# Side-chain swaps in a nanobody against a peptidoglycan binding-like domain

The target was a peptidoglycan binding-like domain-containing protein from Gammaproteobacteria.

Target sequence: MVSWPREDLPLSRSERIELQTLLSARQYDAGAPDGIIGANTRKAIRSAQQSFGWPADGYPTHELLENLRKPVGQ

Starting nanobody, numbered sequentially along the chain: QVQLVESGGGLVQAGGSLRLSCAASGFTSPPLLMYWYRQAPGKEREWVAAIIGIINETEYADSVKGRFTISRDNAKNTVYLQMNSLKPEDTAVYYCYVLTRREYWGQGTQVTVSA

In silico complex, binder last:
């Protein structure tokens, strides 16, 4: 069995809460930071992805989280 | 009014340890996220570690996982970064960051790891 790259793994609950918190801090309406990726969170994800020039698929990926962790203005 | 002041940086040999402190003052809201970043010469500032304040859980960049530990002391309003098994590639200015309704940054503390 071939091992998958770790970047493809789903976000943990703590990472999902962090994602929602970062989206809300950037003024995307992500809903409550409860770790549940519901419709409000997916809409906020798409808005953030659009602002990055990425495909706006609404998926809560490690790549998205890593980009949101970058300091504003870099 | 709001201040973050880092300390504890210095020169250390590879394999050594340092403990960074970030003293916070003037905050009127609980922190949502507390991060450490670092910036090596000629590179972009990179995320190192997090405390997710809502659930008080930690996350680490892959490059430091198992070697670095982020923690906080609420009585002292201080965030720490314990850095063990230091490598020359850990050489950087380390920055404390706190998110409430706004972002707050410290001024940085230099860590230099010699071979």
């Amino acid at each position: 069995m071939v091992s998958w790259p770790r970047e493809d793994l789903p976000l943990s609950r703590s990472e999902r809460i962090e994602l929602q918190t970062l989206l809300s801090a950037r003024q995307y309406d992500a809903g409550a930071p409860d770790g549940i990726i519901g419709a409000n969170t997916r809409k906020a994800i798409r808005s953030a992805q659009q602002s990055f020039g990425w495909p706006a698929d609404g998926y809560p990926t490690h790549e998205l989280l890593e980009n949101l962790r970058k300091p504003v203005g870099q | 009014q709001v201040q973050l002041v880092e300390s504890g940086g210095g020169l250390v040999q590879a394999g050594g340890s340092l403990r960074l402190s970030c003293a916070a003052s003037g905050f009127t809201s609980p922190p949502l996220l507390m991060y450490w970043y670092r910036q090596a010469p000629g590179k972009e500032r990179e995320w190192v570690a997090a405390i997710i304040g809502i659930i008080n859980e930690t996350e680490y960049a892959d490059s430091v996982k198992g070697r670095f530990t982020i923690s906080r002391d609420n009585a002292k309003n201080t965030v720490y970064l314990q850095m063990n098994s230091l490598k020359p590639e850990d050489t950087a200015v380390y920055y404390c960051y706190v998110l409430t309704r706004r972002e707050y940054w410290g001024q940085g503390t230099q860590v230099t790891v010699s071979a």

All structures and binding outcomes described here were computed, and none came from measurement.

## 1. Y35V

With Y35V in CDR1, computed binding went down. The binder's Tyr35 had hydrogen-bonded to the target's Glu18 and packed against it, whereas the variant could not be placed reliably. Valine is short and has no hydroxyl, so it probably could not replace either interaction.

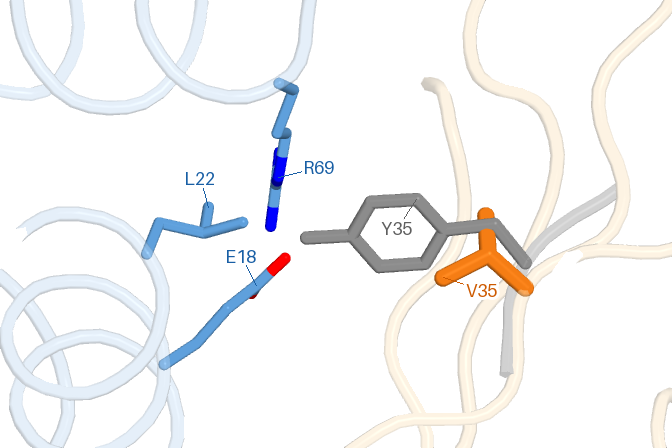
Y35V is shown near the target's Glu18, Leu22 and Arg69, with the old side chain gray, the new one orange and target residues blue. Dashes in these pictures mark polar contacts in a single prediction; the text counts only contacts that most of the models share.

## 2. T58S

T58S in CDR2 raised predicted affinity and entered the baseline, the best design so far. Neither threonine nor serine touched the target consistently, so the contacts did not explain the gain.

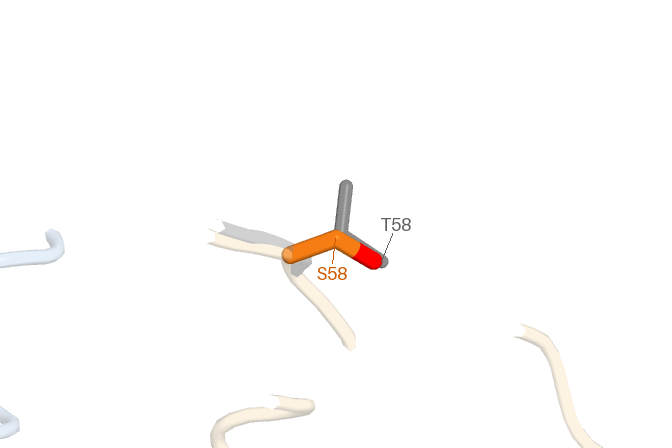
T58S is shown with no target residue close enough to draw.

## 3. I55S

The CDR2 swap I55S came out behind in the prediction. Ile55 had rested against the target's Ser14 and Ile17, but the small, polar serine held no steady contact.

Elsewhere, the binder's Ile52 reached target Ile17, Glu57 formed a salt bridge with target Arg13, and Glu59 hydrogen-bonded to target Ser12. Binder Arg45 and Ile54 lost the target's Pro71 and Pro33, respectively. The new contacts apparently did not make up for the lost packing.

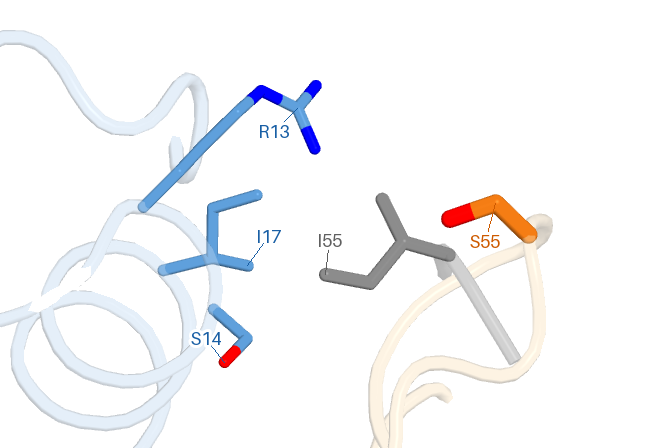
I55S is shown beside the target's Arg13, Ser14 and Ile17.

## 4. L33A + I54V

Under L33A + I54V, the modelled interface deteriorated sharply. In CDR1, Leu33 had covered the target's Thr21 and Leu22, while alanine only grazed Thr21. In CDR2, valine scarcely reached the target's Pro33, against which Ile54 had packed.

Binder Glu103 gained packing and a backbone hydrogen bond with target Val72, but Arg45 lost target Pro71 and Glu59 approached the like charge of target Glu18. Reduced nonpolar contact was a likely cause, although this variant could not separate the two swaps.

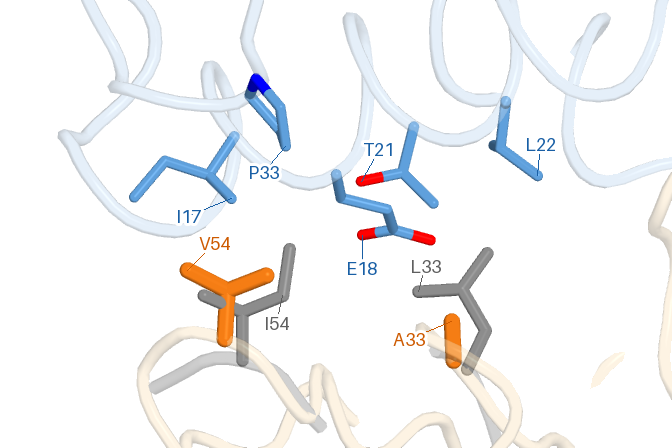
L33A + I54V is shown with the target's Ile17, Glu18, Thr21, Leu22 and Pro33.

## 5. I55E

Predicted affinity fell with I55E. The glutamate formed a salt bridge with the target's Arg13 in place of isoleucine's packing on Ser14 and Ile17. Surrounding contacts shifted as they had with serine, and binder Leu32 also lost target Thr21. An exposed ion pair, which competes with water, seemed a poor exchange for that packing.

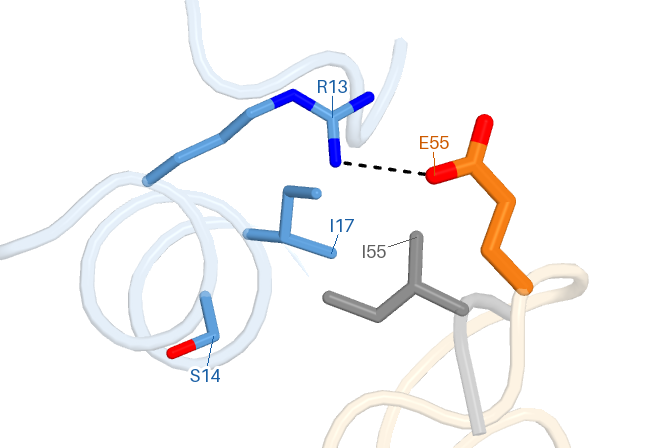
I55E is shown beside the target's Arg13, Ser14 and Ile17.

## 6. I55Y

I55Y sent computed binding steeply down. Despite its size, tyrosine made no lasting contact where isoleucine had met the target's Ser14 and Ile17. The other gains and losses matched those seen with serine. The site appeared to need a particular shape that an aromatic ring did not supply.

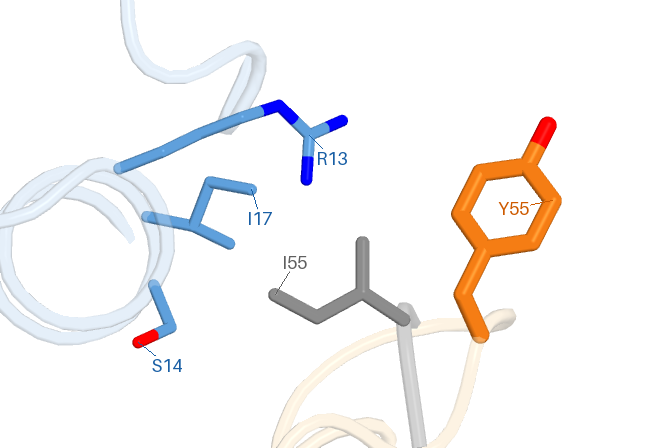
I55Y is shown beside the target's Arg13, Ser14 and Ile17.

## 7. E57Q + E59D

The CDR2 pair E57Q + E59D came out behind in the prediction. Gln57 kept the glutamate's packing on the target's Ser14. The shorter Asp59 gained a salt bridge with target Arg69 but lost Glu59's hydrogen bond to Ser14 and its packing on Glu15. It also lay near two acidic target residues, Glu15 and Glu18, instead of one. These changes may have outweighed the salt bridge, though neither swap was tested alone.

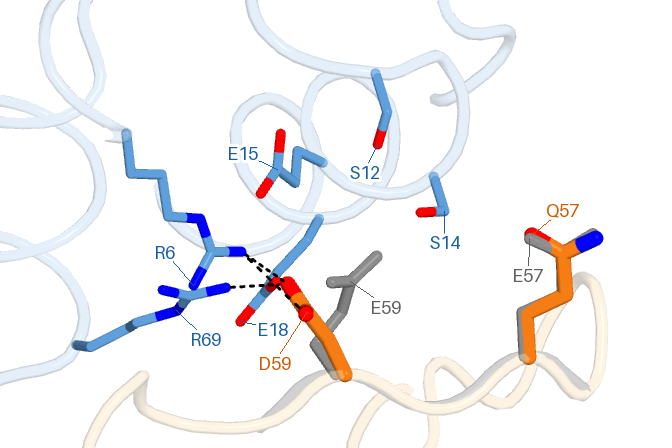
E57Q + E59D is shown with the target's Arg6, Ser12, Ser14, Glu15, Glu18 and Arg69.

## 8. I55V + N56D

With I55V + N56D in CDR2, the modelled interface improved, and both swaps joined the baseline. Val55 kept contact with the target's Ser14, though not with Ile17 in this model. Binder Ile54 picked up Ile17, and Glu57 added a hydrogen bond to Ser14. Position 56 made no steady contact before or after.

Valine retains isoleucine's nonpolar, beta-branched character and may have let the loop settle more favorably, but the gain could not be assigned to either swap.

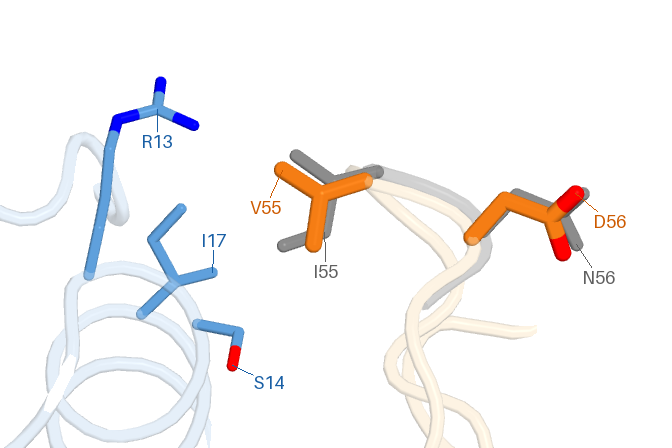
I55V + N56D is shown with the target's Arg13, Ser14 and Ile17.

## 9. L32I + L33S

Predicted affinity fell heavily for L32I + L33S in CDR1. In the baseline, Leu32 touched the target's Thr21, and Leu33 now spanned Glu18, Thr21 and Leu22. The variant had no dependable binding pose. Placing serine on this partly nonpolar helix face was a plausible cause, but Ile32 may also have contributed.

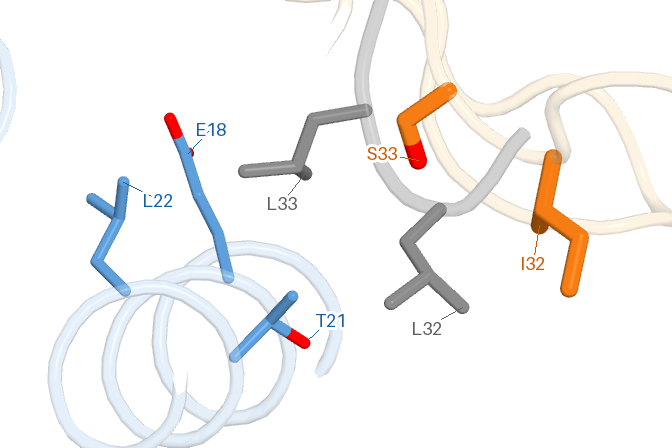
L32I + L33S is shown near the target's Glu18, Thr21 and Leu22, with the variant laid onto the earlier design's pose.

## 10. M34I

Computed binding went up with M34I in CDR1, and the swap was carried into the baseline. Neither side chain had a persistent contact with the target, so any explanation was indirect. This position usually points into the nanobody core, where isoleucine might have steadied the strand bearing Leu33 and Tyr35.

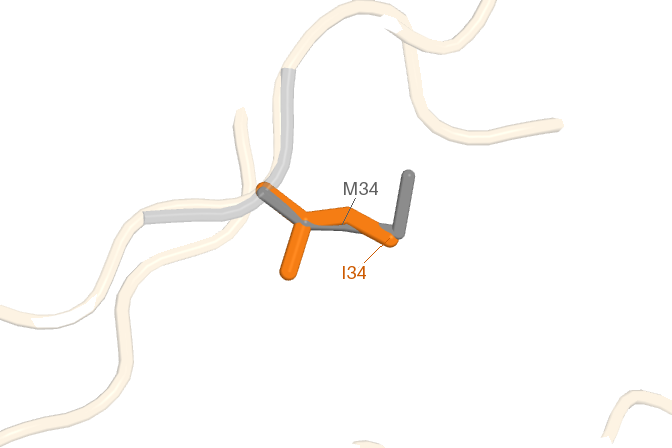
M34I is shown with no target residue close enough to draw.

## 11. L33A

L33A alone came out far behind in the prediction. Leu33 had packed against the target's Glu18, Thr21 and Leu22, and with alanine no convincing complex was obtained. This suggested that a methyl group was too small to cover the helix face. It also made the loss of Leu33 a likely contributor in variants 4 and 9.

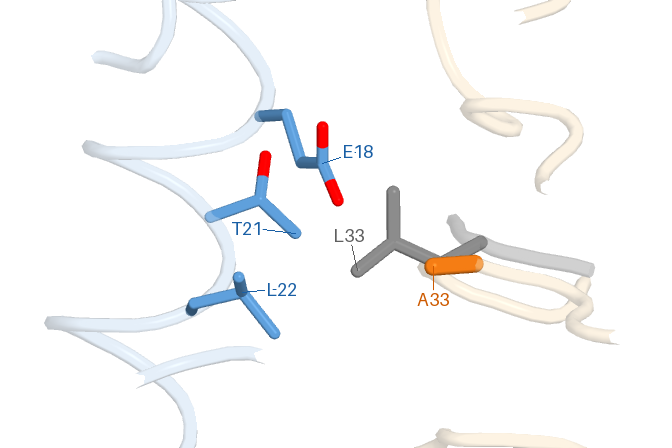
L33A is shown near the target's Glu18, Thr21 and Leu22.

## 12. I52S

I52S in CDR2 caused a large fall in predicted affinity. Ile52 had lain against the target's Ile17 and Glu18, whereas the position of the serine variant on the target was uncertain. Serine probably lacked the nonpolar surface needed to cover Ile17 and the carbon stem of Glu18.

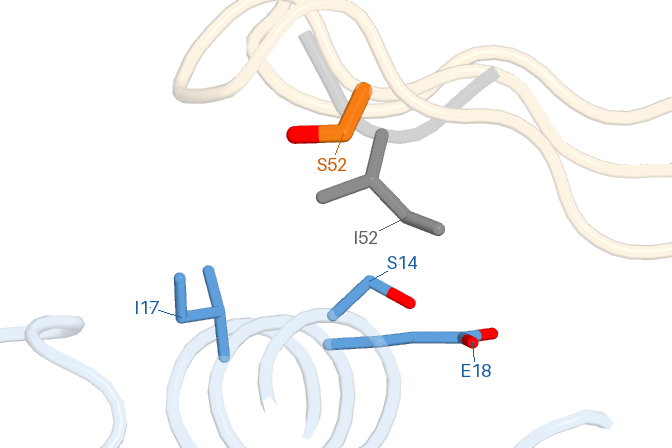
I52S is shown near the target's Ser14, Ile17 and Glu18.

## 13. Y35N + I54L

The modelled interface deteriorated severely with Y35N + I54L. Tyr35 had hydrogen-bonded to the target's Glu18 and packed on Glu18 and Leu22, while Ile54 had contacted target Ile17 and Pro33. No reliable pose remained. Asparagine can donate a hydrogen bond but probably lacked tyrosine's reach, and the separate effect of Leu54 was unknown.

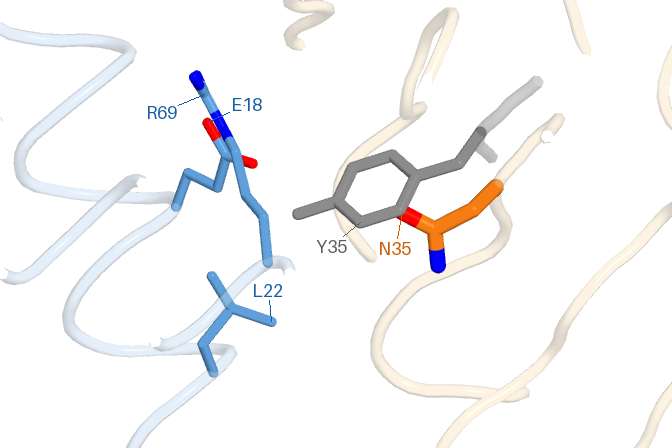
Y35N is shown near the target's Glu18, Leu22 and Arg69.

## 14. L33Y + I52F

For L33Y + I52F, computed binding went down. The nanobody adopted a different pose, and these positions left the target's Ile17, Glu18, Thr21 and Leu22. Tyr33 instead packed on the target's Pro10, Tyr59 and Pro60 and hydrogen-bonded to the backbones of Leu11 and Pro60. Phe52 met target Pro10 and Arg16. One or both rings may have been too bulky for the original site.

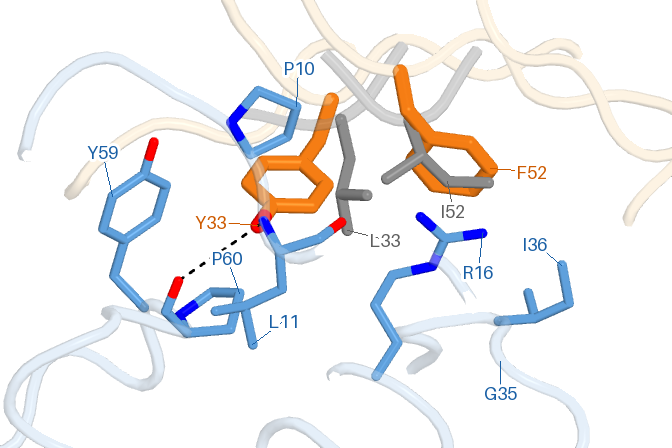
L33Y + I52F is shown with the target's Pro10, Leu11, Arg16, Gly35, Ile36, Tyr59 and Pro60, with the old binder laid onto the new pose.

## 15. Y35F

With Y35F, predicted affinity fell sharply. Tyrosine had engaged the target's Glu18 and Leu22, but the phenylalanine variant could not be positioned with confidence. Because only the hydroxyl was removed, the hydrogen bond to Glu18 was probably central. Together with the valine and asparagine results, this implied a need for a donor held at the length of tyrosine.

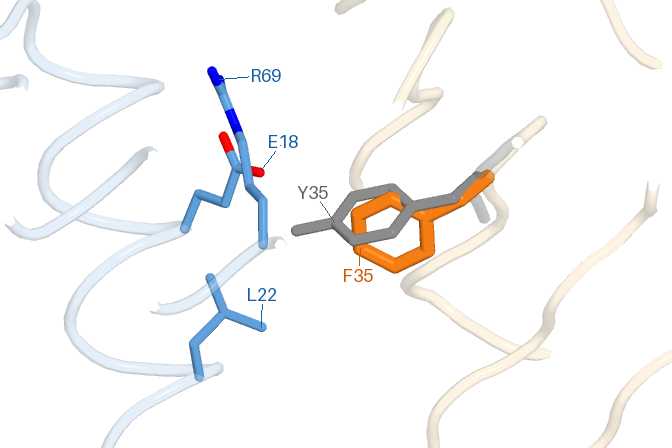
Y35F is shown near the target's Glu18, Leu22 and Arg69, with the variant laid onto the earlier design's pose.

## 16. V55L

V55L finished far behind in the prediction. Leucine packed on the target's Ser14 and Ile17, as valine did in the current baseline, so the contacts did not account for the loss. Serine, glutamate, tyrosine and leucine all lack the beta branch of isoleucine and valine, which may help to shape this loop.

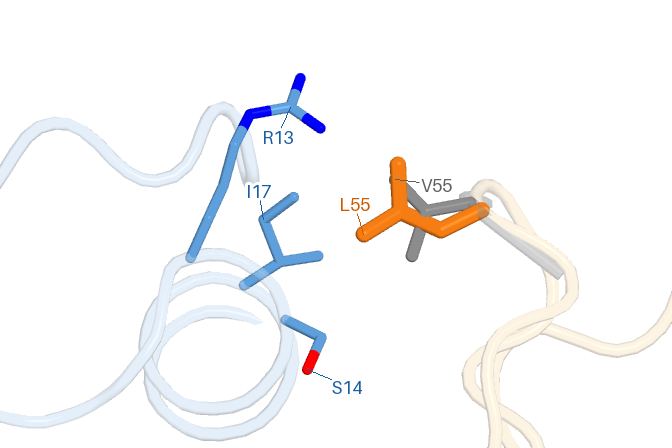
V55L is shown beside the target's Arg13, Ser14 and Ile17.

## Final design and what the predictions favor

The best design carried M34I + I55V + N56D + T58S. It came out far ahead of the start in the prediction, with moderate confidence in its modelled interface.

Final sequence: QVQLVESGGGLVQAGGSLRLSCAASGFTSPPLLIYWYRQAPGKEREWVAAIIGIVDESEYADSVKGRFTISRDNAKNTVYLQMNSLKPEDTAVYYCYVLTRREYWGQGTQVTVSA

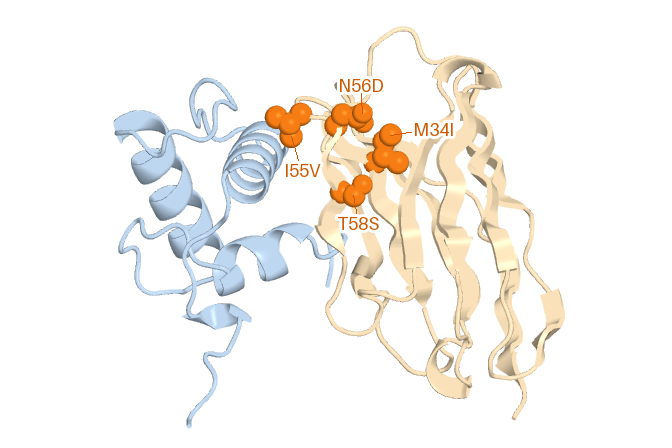
The final complex is shown with the target pale blue, the binder pale orange and the side chains that differ from the start as orange spheres.

The predictions favored a binder that covered the target helix from Ser14 to Ala25. The clearest preferences were tyrosine at binder position 35 to hydrogen-bond with target Glu18, and mid-sized aliphatic residues at 33 and 52: leucine against target Thr21 and Leu22, and isoleucine against Ile17 and Glu18. Position 55 suited a beta-branched, nonpolar residue. Binder Glu57 and Glu59 supplied hydrogen bonds to target Ser14, while Leu32 and Ile54 extended the packing, although these four were only ever changed in pairs.

Further contacts went untested. Binder Leu99 met target Ala25, and the framework residues Tyr37, Arg45, Trp47 and Trp105 lay against target Arg69 and Pro71. Binder Asp62 paired with target Arg6, which also sat near the like charge of Lys65.

The predictions argued against small side chains at binder positions 33 and 52, aromatic rings at both together, any tested replacement of Tyr35, and loss of the beta branch at 55. New salt bridges did not rescue variants that gave up existing packing. Every predicted gain kept Leu33, Tyr35 and Ile52 and included a conservative swap at a position without steady target contact.